# Designing an antibody against an ANR family transcriptional regulator

The target is an ANR family transcriptional regulator from *Cedecea neteri*: MAKIVEHAARNNFGQYAVGAGRAEREGQWLKAALLWRNAHASARDGACREWAEIRIAFCEKAKSRGWRGSHECQGV

The starting antibody Fv, numbered sequentially along each chain: VH: QVQLQQPGAELVKPGASVKLSCKASGYTFTSHYMHWVKQRPGRGLEWIGRINPKSGNTKYNEKFKSKATLTVDKPSSTAYMQLSSLTSEDSAVYYCAREDSDVPFSMAYWGQGTTVTVSS VL: QAVVTQESALTTSPGETVTLTCRSSTGDVIYLSKRNWVQEKPDHLFTGLIGGKNNRVPGVPARFSGSLIGNKAALTITGAQTEDEAIYFCALLIGLVWVFGGGTKLTVL

Computed backbone of the complex, before any changes:
């Protein structure tokens, strides 16, 4: 395996949010919450920060309840 | 220069409400989260909540959710915290604190605090 | 919910390096990703030092730095000065709520 791909982290929020959404769809609620916490730290505006906060709360509730489901950030 | 101006003191009666102000200057008021913090002697600091002045979106410490209401007045660049149903437990110094532009999640710049005394 | 724990008091001397620590009661490292360090001087004079992970607030002297040591957040003062005598509070973001520690009284003799 080779590939050296240097991705400028211009929008780390988006990368974390995509990963978090995948983890939610797979029911990996702890992993999703951790990825949303990284997205939260990377948010560059209030809308993205506040969305990540909603997803963190959702994932932690879903973990405690044993739910299965998925969600994606609406962006922004 | 960032400045957060708070009144020095408020004397209020049990059962009443008080609305504390935090007037911001030296920056674009709507661009930065404003936090509110309570300090009682020997009890340290307690985070009350924060408000996004652009949208009005709030997040509260659950302990204070029925006690405090955060609002803003954009034209005057002023953040407000209303404390309701005052008891002696609400006697404290209350601070507003603004996040820094380059350090998100910081409580970087603080007002001098308002001393609230609840007395019968 | 979780309690944030700090040393109650530390003593240092001018020129020495001192490290203050901060942890959640659960020891869970996920709560260390967002931190605040604030300084309180007499009369209720609060100044933010470090926020986010380890980002120094503009204007804060370079002798103040943040780090992680194991499961603790740390504030290091490299070359402490007499004006650094103060109470230092840590706050961690736990359950989307900032939780302050009890504060560390730093004495510089």
């Amino acid at each position: 395996m080779a590939k050296i791909v240097e991705h400028a982290a211009r929008n780390n929020f988006g990368q974390y949010a995509v990963g978090a959404g995948r983890a939610e769809r797979e029911g990996q609620w702890l992993k999703a919450a951790l990825l949303w916490r990284n997205a939260h730290a990377s948010a560059r505006d209030g809308a993205c920060r506040e969305w990540a906060e909603i997803r963190i709360a959702f994932c932690e509730k879903a973990k405690s309840r044993g739910w299965r489901g998925s969600h994606e950030c609406q962006g922004v | 220069q960032v400045q957060l101006q708070q009144p020095g003191a408020e004397l209020v009666k049990p059962g009443a409400s008080v609305k504390l102000s935090c007037k911001a200057s030296g920056y674009t008021f709507t661009s930065h989260y404003m936090h509110w913090v309570k300090q009682r002697p020997g009890r340290g600091l307690e985070w009350i909540g924060r408000i996004n002045p652009k949208s009005g979106n709030t997040k509260y410490n659950e302990k204070f959710k029925s006690k405090a209401t955060l609002t803003v007045d954009k034209p005057s660049s002023t953040a407000y915290m209303q404390l309701s149903s005052l008891t002696s437990e609400d006697s404290a110094v209350y601070y507003c604190a603004r996040e820094d532009s380059d350090v998100p999640f910081s409580m970087a710049y603080w007002g001098q605090g308002t001393t609230v005394t609840v007395s019968s | 919910q979780a309690v944030v724990t700090q040393e109650s008091a530390l003593t240092t001397s001018p020129g020495e390096t001192v490290t203050l620590t901060c942890r959640s009661s659960t020891g869970d490292v996920i709560y260390l990703s967002k931190r605040n360090w604030v300084q309180e001087k007499p009369d209720h004079l609060f100044t933010g030092l470090i926020g986010g992970k380890n980002n120094r607030v503009p204007g804060v002297p370079a002798r103040f730095s943040g780090s992680l040591i194991g499961n603790k957040a740390a504030l290091t003062i490299t070359g402490a000065q007499t004006e650094d005598e103060a109470i230092y509070f840590c706050a961690l973001l736990i359950g989307l709520v900032w939780v302050f520690g009890g504060g560390t009284k730093l004495t510089v003799l």

Every structure and binding outcome here is a computed prediction, not a measurement.

## Heavy-chain loops near the target's Arg49 and Glu50

What does heavy-chain F105N do to the starting design, where Phe105 in CDR-H3 rests against the target's His40, Ala41 and Arg49? The design is predicted to bind worse. It has no reliable pose, so the loss of the ring's broad surface is only a possible cause.

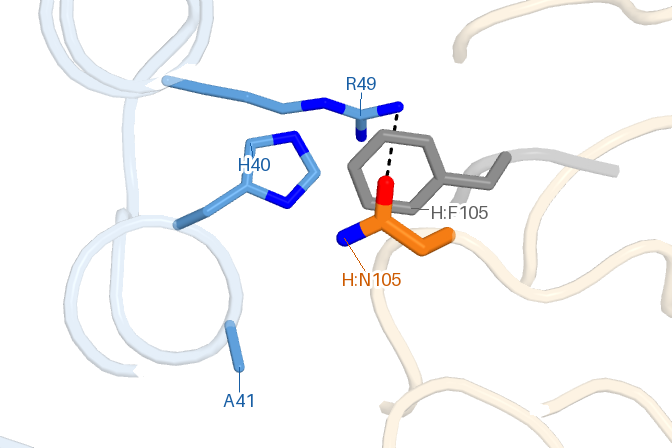
Heavy-chain F105N beside the target's His40, Ala41 and Arg49, with the old side chain gray, the new one orange and target residues blue. These views use one predicted model apiece and draw its polar contacts as dashes; the description keeps to bonds found in a majority of the models.

Heavy-chain Tyr33 in CDR-H1 lies against the target's Gly46 and Arg49 and hydrogen-bonds to Glu50. How does Y33W fare? Predicted binding is far worse. Tryptophan is larger and lacks the hydroxyl, but with the pose uncertain, no contacts explain the result.

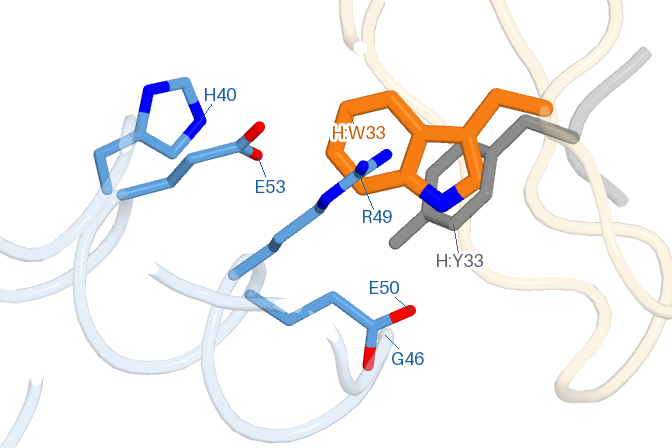
Heavy-chain Y33W with the target's His40, Gly46, Arg49, Glu50 and Glu53.

What follows from heavy-chain N52D, given that Asn52 in CDR-H2 hydrogen-bonds to the target's Glu50? This design is predicted to bind far worse. Its placement is unreliable, though replacing a hydrogen-bond donor with a negative charge beside a glutamate plausibly causes repulsion.

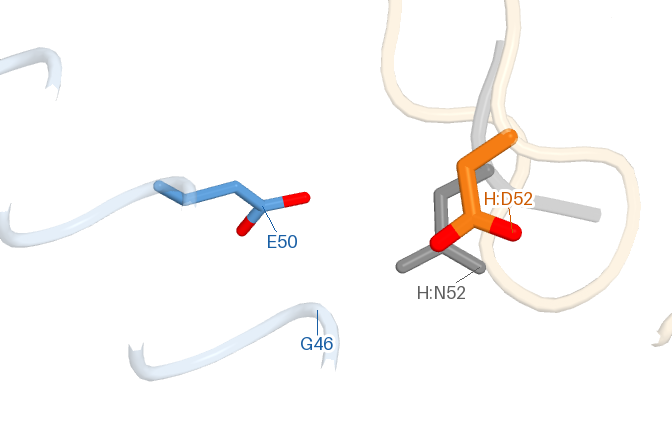
Heavy-chain N52D with the target's Gly46 and Glu50.

What if heavy-chain Y33H and N57F come together, replacing Tyr33 and the CDR-H2 asparagine that also touches the target's Glu50? The pair is predicted to bind far worse. No dependable pose emerges, and the mutations' effects cannot be separated. The starting design remains the running best.

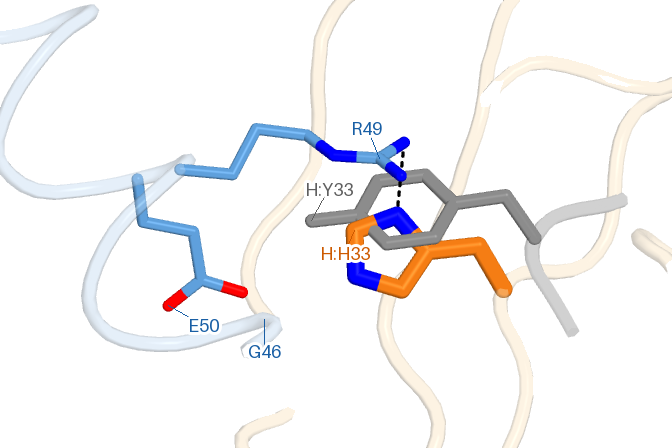
Heavy-chain Y33H with the target's Gly46, Arg49 and Glu50.

## Around the target's His40 and Asn38

Light-chain Lys34 in CDR-L1 hydrogen-bonds to the target's His40 and Arg37 backbone, and leans on His40 and Ala41. What does reversing its charge with K34E do? The design is predicted to bind better and becomes the running best. Glu34 keeps only the Ala41 contact, so direct contacts do not explain the gain. An acid may simply suit this arginine-rich surface better than lysine does.

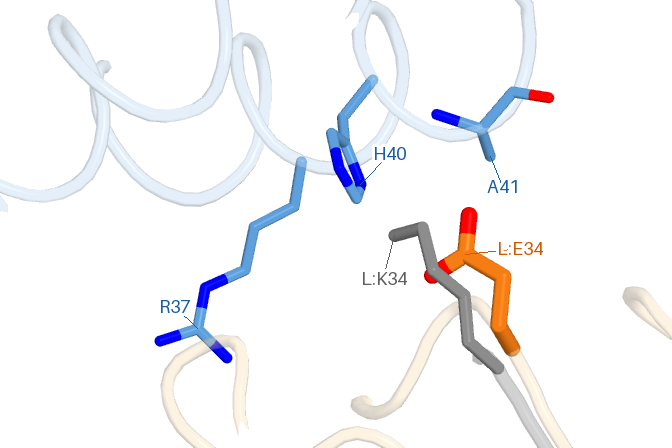
Light-chain K34E with the target's Arg37, His40 and Ala41.

With light-chain Glu34 in place, what does heavy-chain F105N do, removing the ring from the target's His40, Ala41 and Arg49? Now the design is predicted to bind far better, and it becomes the running best. Asn105 hydrogen-bonds to the target's Arg49 and to both the side chain and backbone of His40. Heavy-chain Asp102 gains a salt bridge to the target's Arg44, while heavy-chain Pro104 settles against Ala43 and Arg44. The small amide probably lets the loop seat more closely. Only K34E separates this design from the earlier F105N design, so the benefit depends on that background.

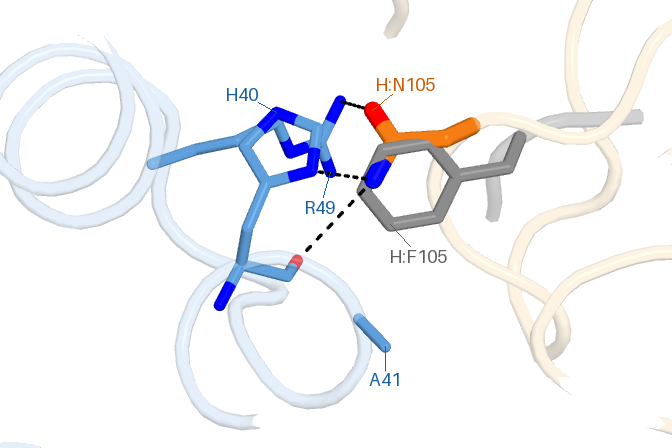
Heavy-chain F105N with the target's His40, Ala41 and Arg49.

Light-chain Lys53 in CDR-L2 only grazes the target's Asn38. What is the effect of K53S? Predicted binding is about the same, so the running best stands. Serine makes no lasting contact. Light-chain Ile30 gains contacts with the target's Leu34 and Glu60 as its neighbors lose theirs with Leu30, Arg37 and Asn38, changes that may offset one another.

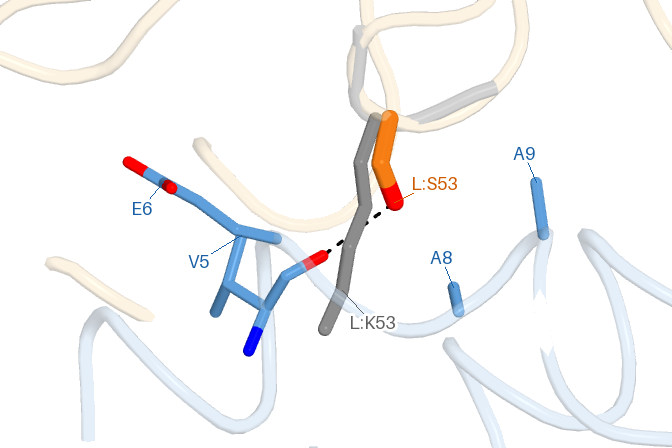
Light-chain K53S, with the old binder laid onto the new pose, and the target's Val5, Glu6, Ala8 and Ala9.

## Both chains along the target's helices

Heavy-chain Arg50 in CDR-H2 forms a salt bridge with the target's Glu53, and light-chain Tyr31 in CDR-L1 touches the target's Leu30. How do heavy-chain R50L and light-chain Y31W fare together? They are predicted to bind worse. The new tryptophan reaches the target's Arg37 and Glu60, but the leucine merely brushes Arg49. Losing the salt bridge is a likely cost, although neither mutation is tested alone.

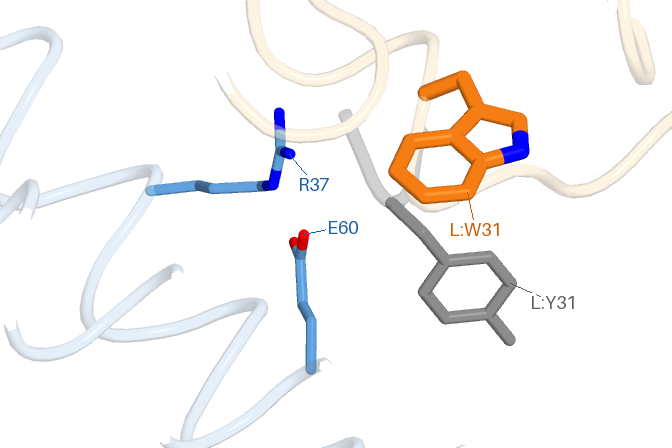
Light-chain Y31W, with the old binder laid onto the new pose, and the target's Arg37 and Glu60.

In the running best, heavy-chain Tyr33 touches the target's Arg49 and hydrogen-bonds to Glu50. What happens with Y33D? Binding is predicted to stay about level, and the mutation is not kept. Asp33 forms a salt bridge with the target's Arg49, and heavy-chain Asn57 picks up a hydrogen bond to Glu50. These may compensate for the missing ring and for lost CDR-L1 contacts.

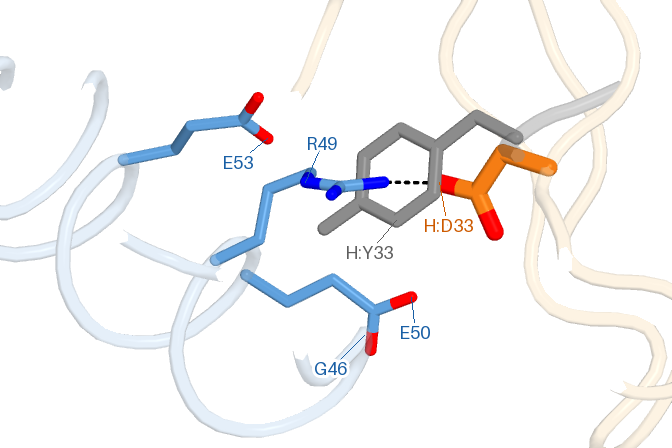
Heavy-chain Y33D with the target's Gly46, Arg49, Glu50 and Glu53.

What comes of pairing heavy-chain N105T, at the hydrogen bonds to the target's His40 and Arg49, with light-chain L96E, where a CDR-L3 leucine lies against the target's Glu53 and Ile56? The prediction is far worse binding. The pose shifts, the threonine touches His40 and Arg49 without hydrogen-bonding, and the glutamate meets the target's Ala57 instead. Either the missing amide or an acid introduced near Glu53 could be responsible.

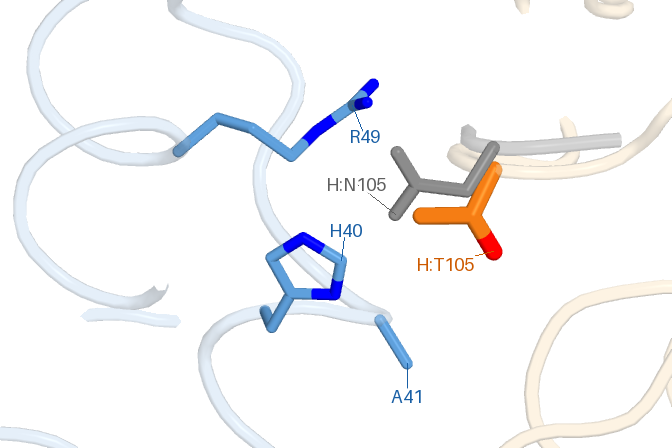
Heavy-chain N105T with the target's His40, Ala41 and Arg49.

How does the design respond to heavy-chain Y33N and light-chain Y31S, which remove one ring from the target's Arg49 and Glu50 and another from its Leu30? It is predicted to bind worse. The asparagine hardly reaches Arg49, the serine holds no contact, and CDR-L1 loses hydrogen bonds to the target's Arg37 and Asn38. Both mutations give up surface, apparently without compensation such as the salt bridge that heavy-chain Asp33 makes.

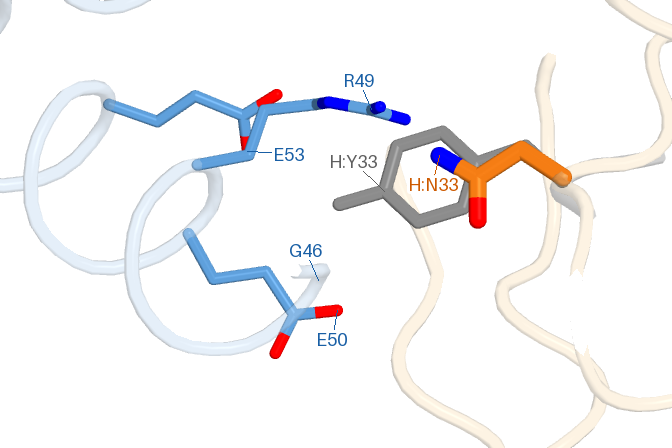
Heavy-chain Y33N with the target's Gly46, Arg49, Glu50 and Glu53.

## CDR-L3 and the target's Arg37

Light-chain Leu93 hydrogen-bonds through its backbone to the target's Arg37. What does L93D change? The design is predicted to bind worse. Both Asp93 and light-chain Glu34 form salt bridges with Arg37, but the pose shifts, the backbone bond disappears and CDR-L1 lets go of the target's Leu30 and Asn38. The charge pairing seems to come at the expense of the overall fit.

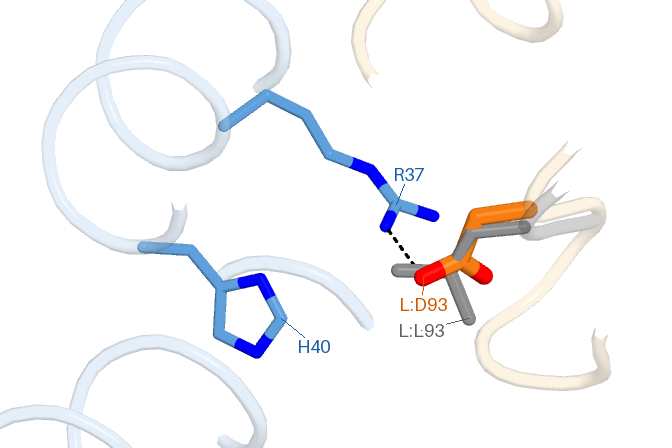
Light-chain L93D with the target's Arg37 and His40.

What about light-chain L93Q, at that same backbone bond, together with light-chain I30M, where a CDR-L1 isoleucine skims the target's Leu34? Far worse binding is predicted. Gln93 hydrogen-bonds to the target's Arg37, while Met30 finds no stable partner. The pose moves, and heavy-chain Tyr33 trades the target's Glu50 for Glu53. A polar residue at light-chain 93 may again disturb the fit, though I30M could contribute.

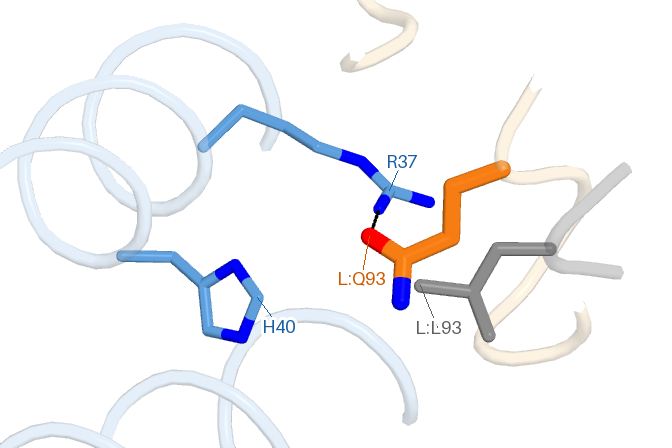
Light-chain L93Q with the target's Arg37 and His40.

And what of heavy-chain Y33W with light-chain L93F, replacing the tyrosine at the target's Arg49 and Glu50 and the leucine at its Arg37? This design is predicted to bind better and becomes the running best. Trp33 spreads across the target's Gly46, Arg49, Glu50 and Glu53, and heavy-chain Ser55 gains a hydrogen bond to Glu50. Phe93 keeps the backbone bond to Arg37 and adds contact with the target's His40. Broader aromatic packing may explain the gain, but neither mutation can take sole credit, and Y33W alone fares far worse in the starting design.

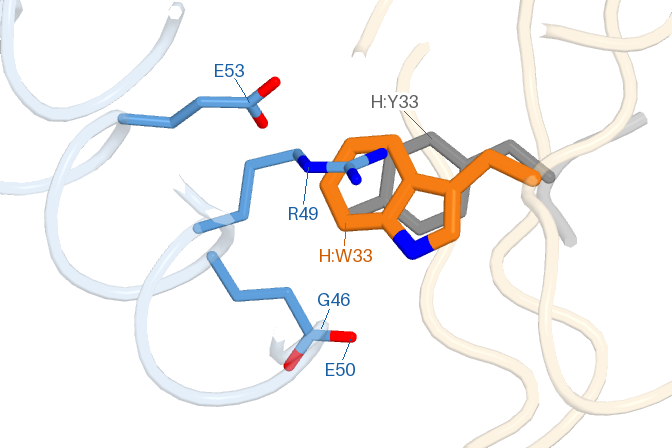
Heavy-chain Y33W with the target's Gly46, Arg49, Glu50 and Glu53.

## Loops near the target's Ala41

Heavy-chain Pro104 sits against the target's Ala41 and Ala43, while the light-chain Leu32 backbone hydrogen-bonds to the target's Arg37. What do heavy-chain P104S and light-chain L32V do together? The design is predicted to bind worse. The serine hydrogen-bonds to the Ala43 backbone, but the valine loses touch with the target, and its neighbors release Leu30, Arg37 and Asn38. A more flexible CDR-H3 or a displaced CDR-L1 could account for this.

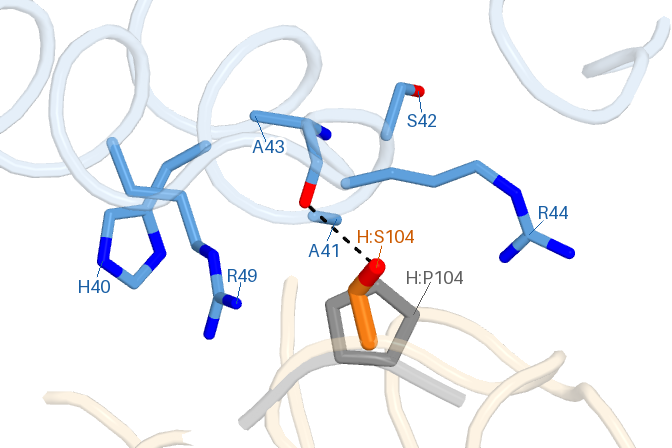
Heavy-chain P104S with the target's His40, Ala41, Ser42, Ala43, Arg44 and Arg49.

Heavy-chain Asn52 hydrogen-bonds to the target's Glu50, and light-chain Glu34 now hydrogen-bonds to the target's His40 while touching Ala41. How do heavy-chain N52Q and light-chain E34T fare? They are predicted to bind far worse. Both hydrogen bonds vanish: the glutamine lies against the target's Gly46, and the threonine scarcely reaches His40 or Ala41. Side-chain length may matter at either site, but the two effects are not separated.

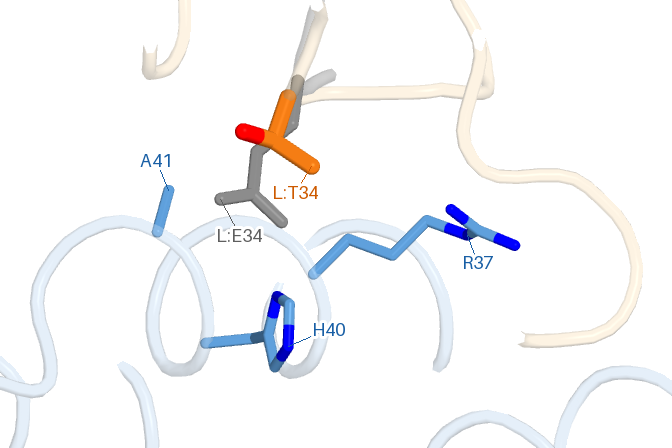
Light-chain E34T with the target's Arg37, His40 and Ala41.

## What the target wants

The overall best carries heavy-chain Y33W and F105N with light-chain K34E and L93F. It has a confidently modelled interface and is predicted to bind far better than the start: VH: QVQLQQPGAELVKPGASVKLSCKASGYTFTSHWMHWVKQRPGRGLEWIGRINPKSGNTKYNEKFKSKATLTVDKPSSTAYMQLSSLTSEDSAVYYCAREDSDVPNSMAYWGQGTTVTVSS VL: QAVVTQESALTTSPGETVTLTCRSSTGDVIYLSERNWVQEKPDHLFTGLIGGKNNRVPGVPARFSGSLIGNKAALTITGAQTEDEAIYFCALFIGLVWVFGGGTKLTVL

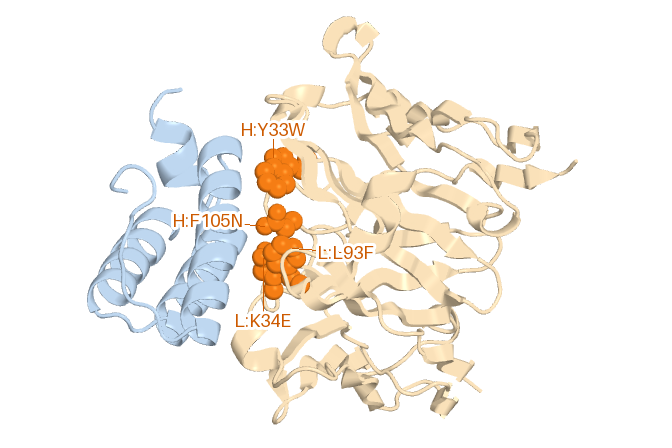
The whole final complex, with the target pale blue, the binder pale orange and side chains that differ from the start as orange spheres.

Around the target's His40, the predictions favor glutamate at light-chain 34 and, in its company, asparagine at heavy-chain 105. On that background they favor tryptophan at heavy-chain 33 paired with phenylalanine at light-chain 93.

The favored design also matches the target's charges: heavy-chain Arg50 meets Glu53, Glu99 meets Arg49, and Asp102 meets Arg44. Neutral hydrogen-bond donors, heavy-chain Asn52 and Ser55, serve the target's Glu50. Heavy-chain Pro104 and light-chain Leu96 provide nonpolar contact, while light-chain residues 31 to 33 hold the target's Leu30, Arg37 and Asn38.

The predictions argue against an acid at heavy-chain 52 or light-chain 93 and, less certainly, against an acid at light-chain 96 or giving up heavy-chain Arg50. They do not reward a new salt bridge that unsettles the pose, and a mutation's predicted value can reverse when its surroundings change.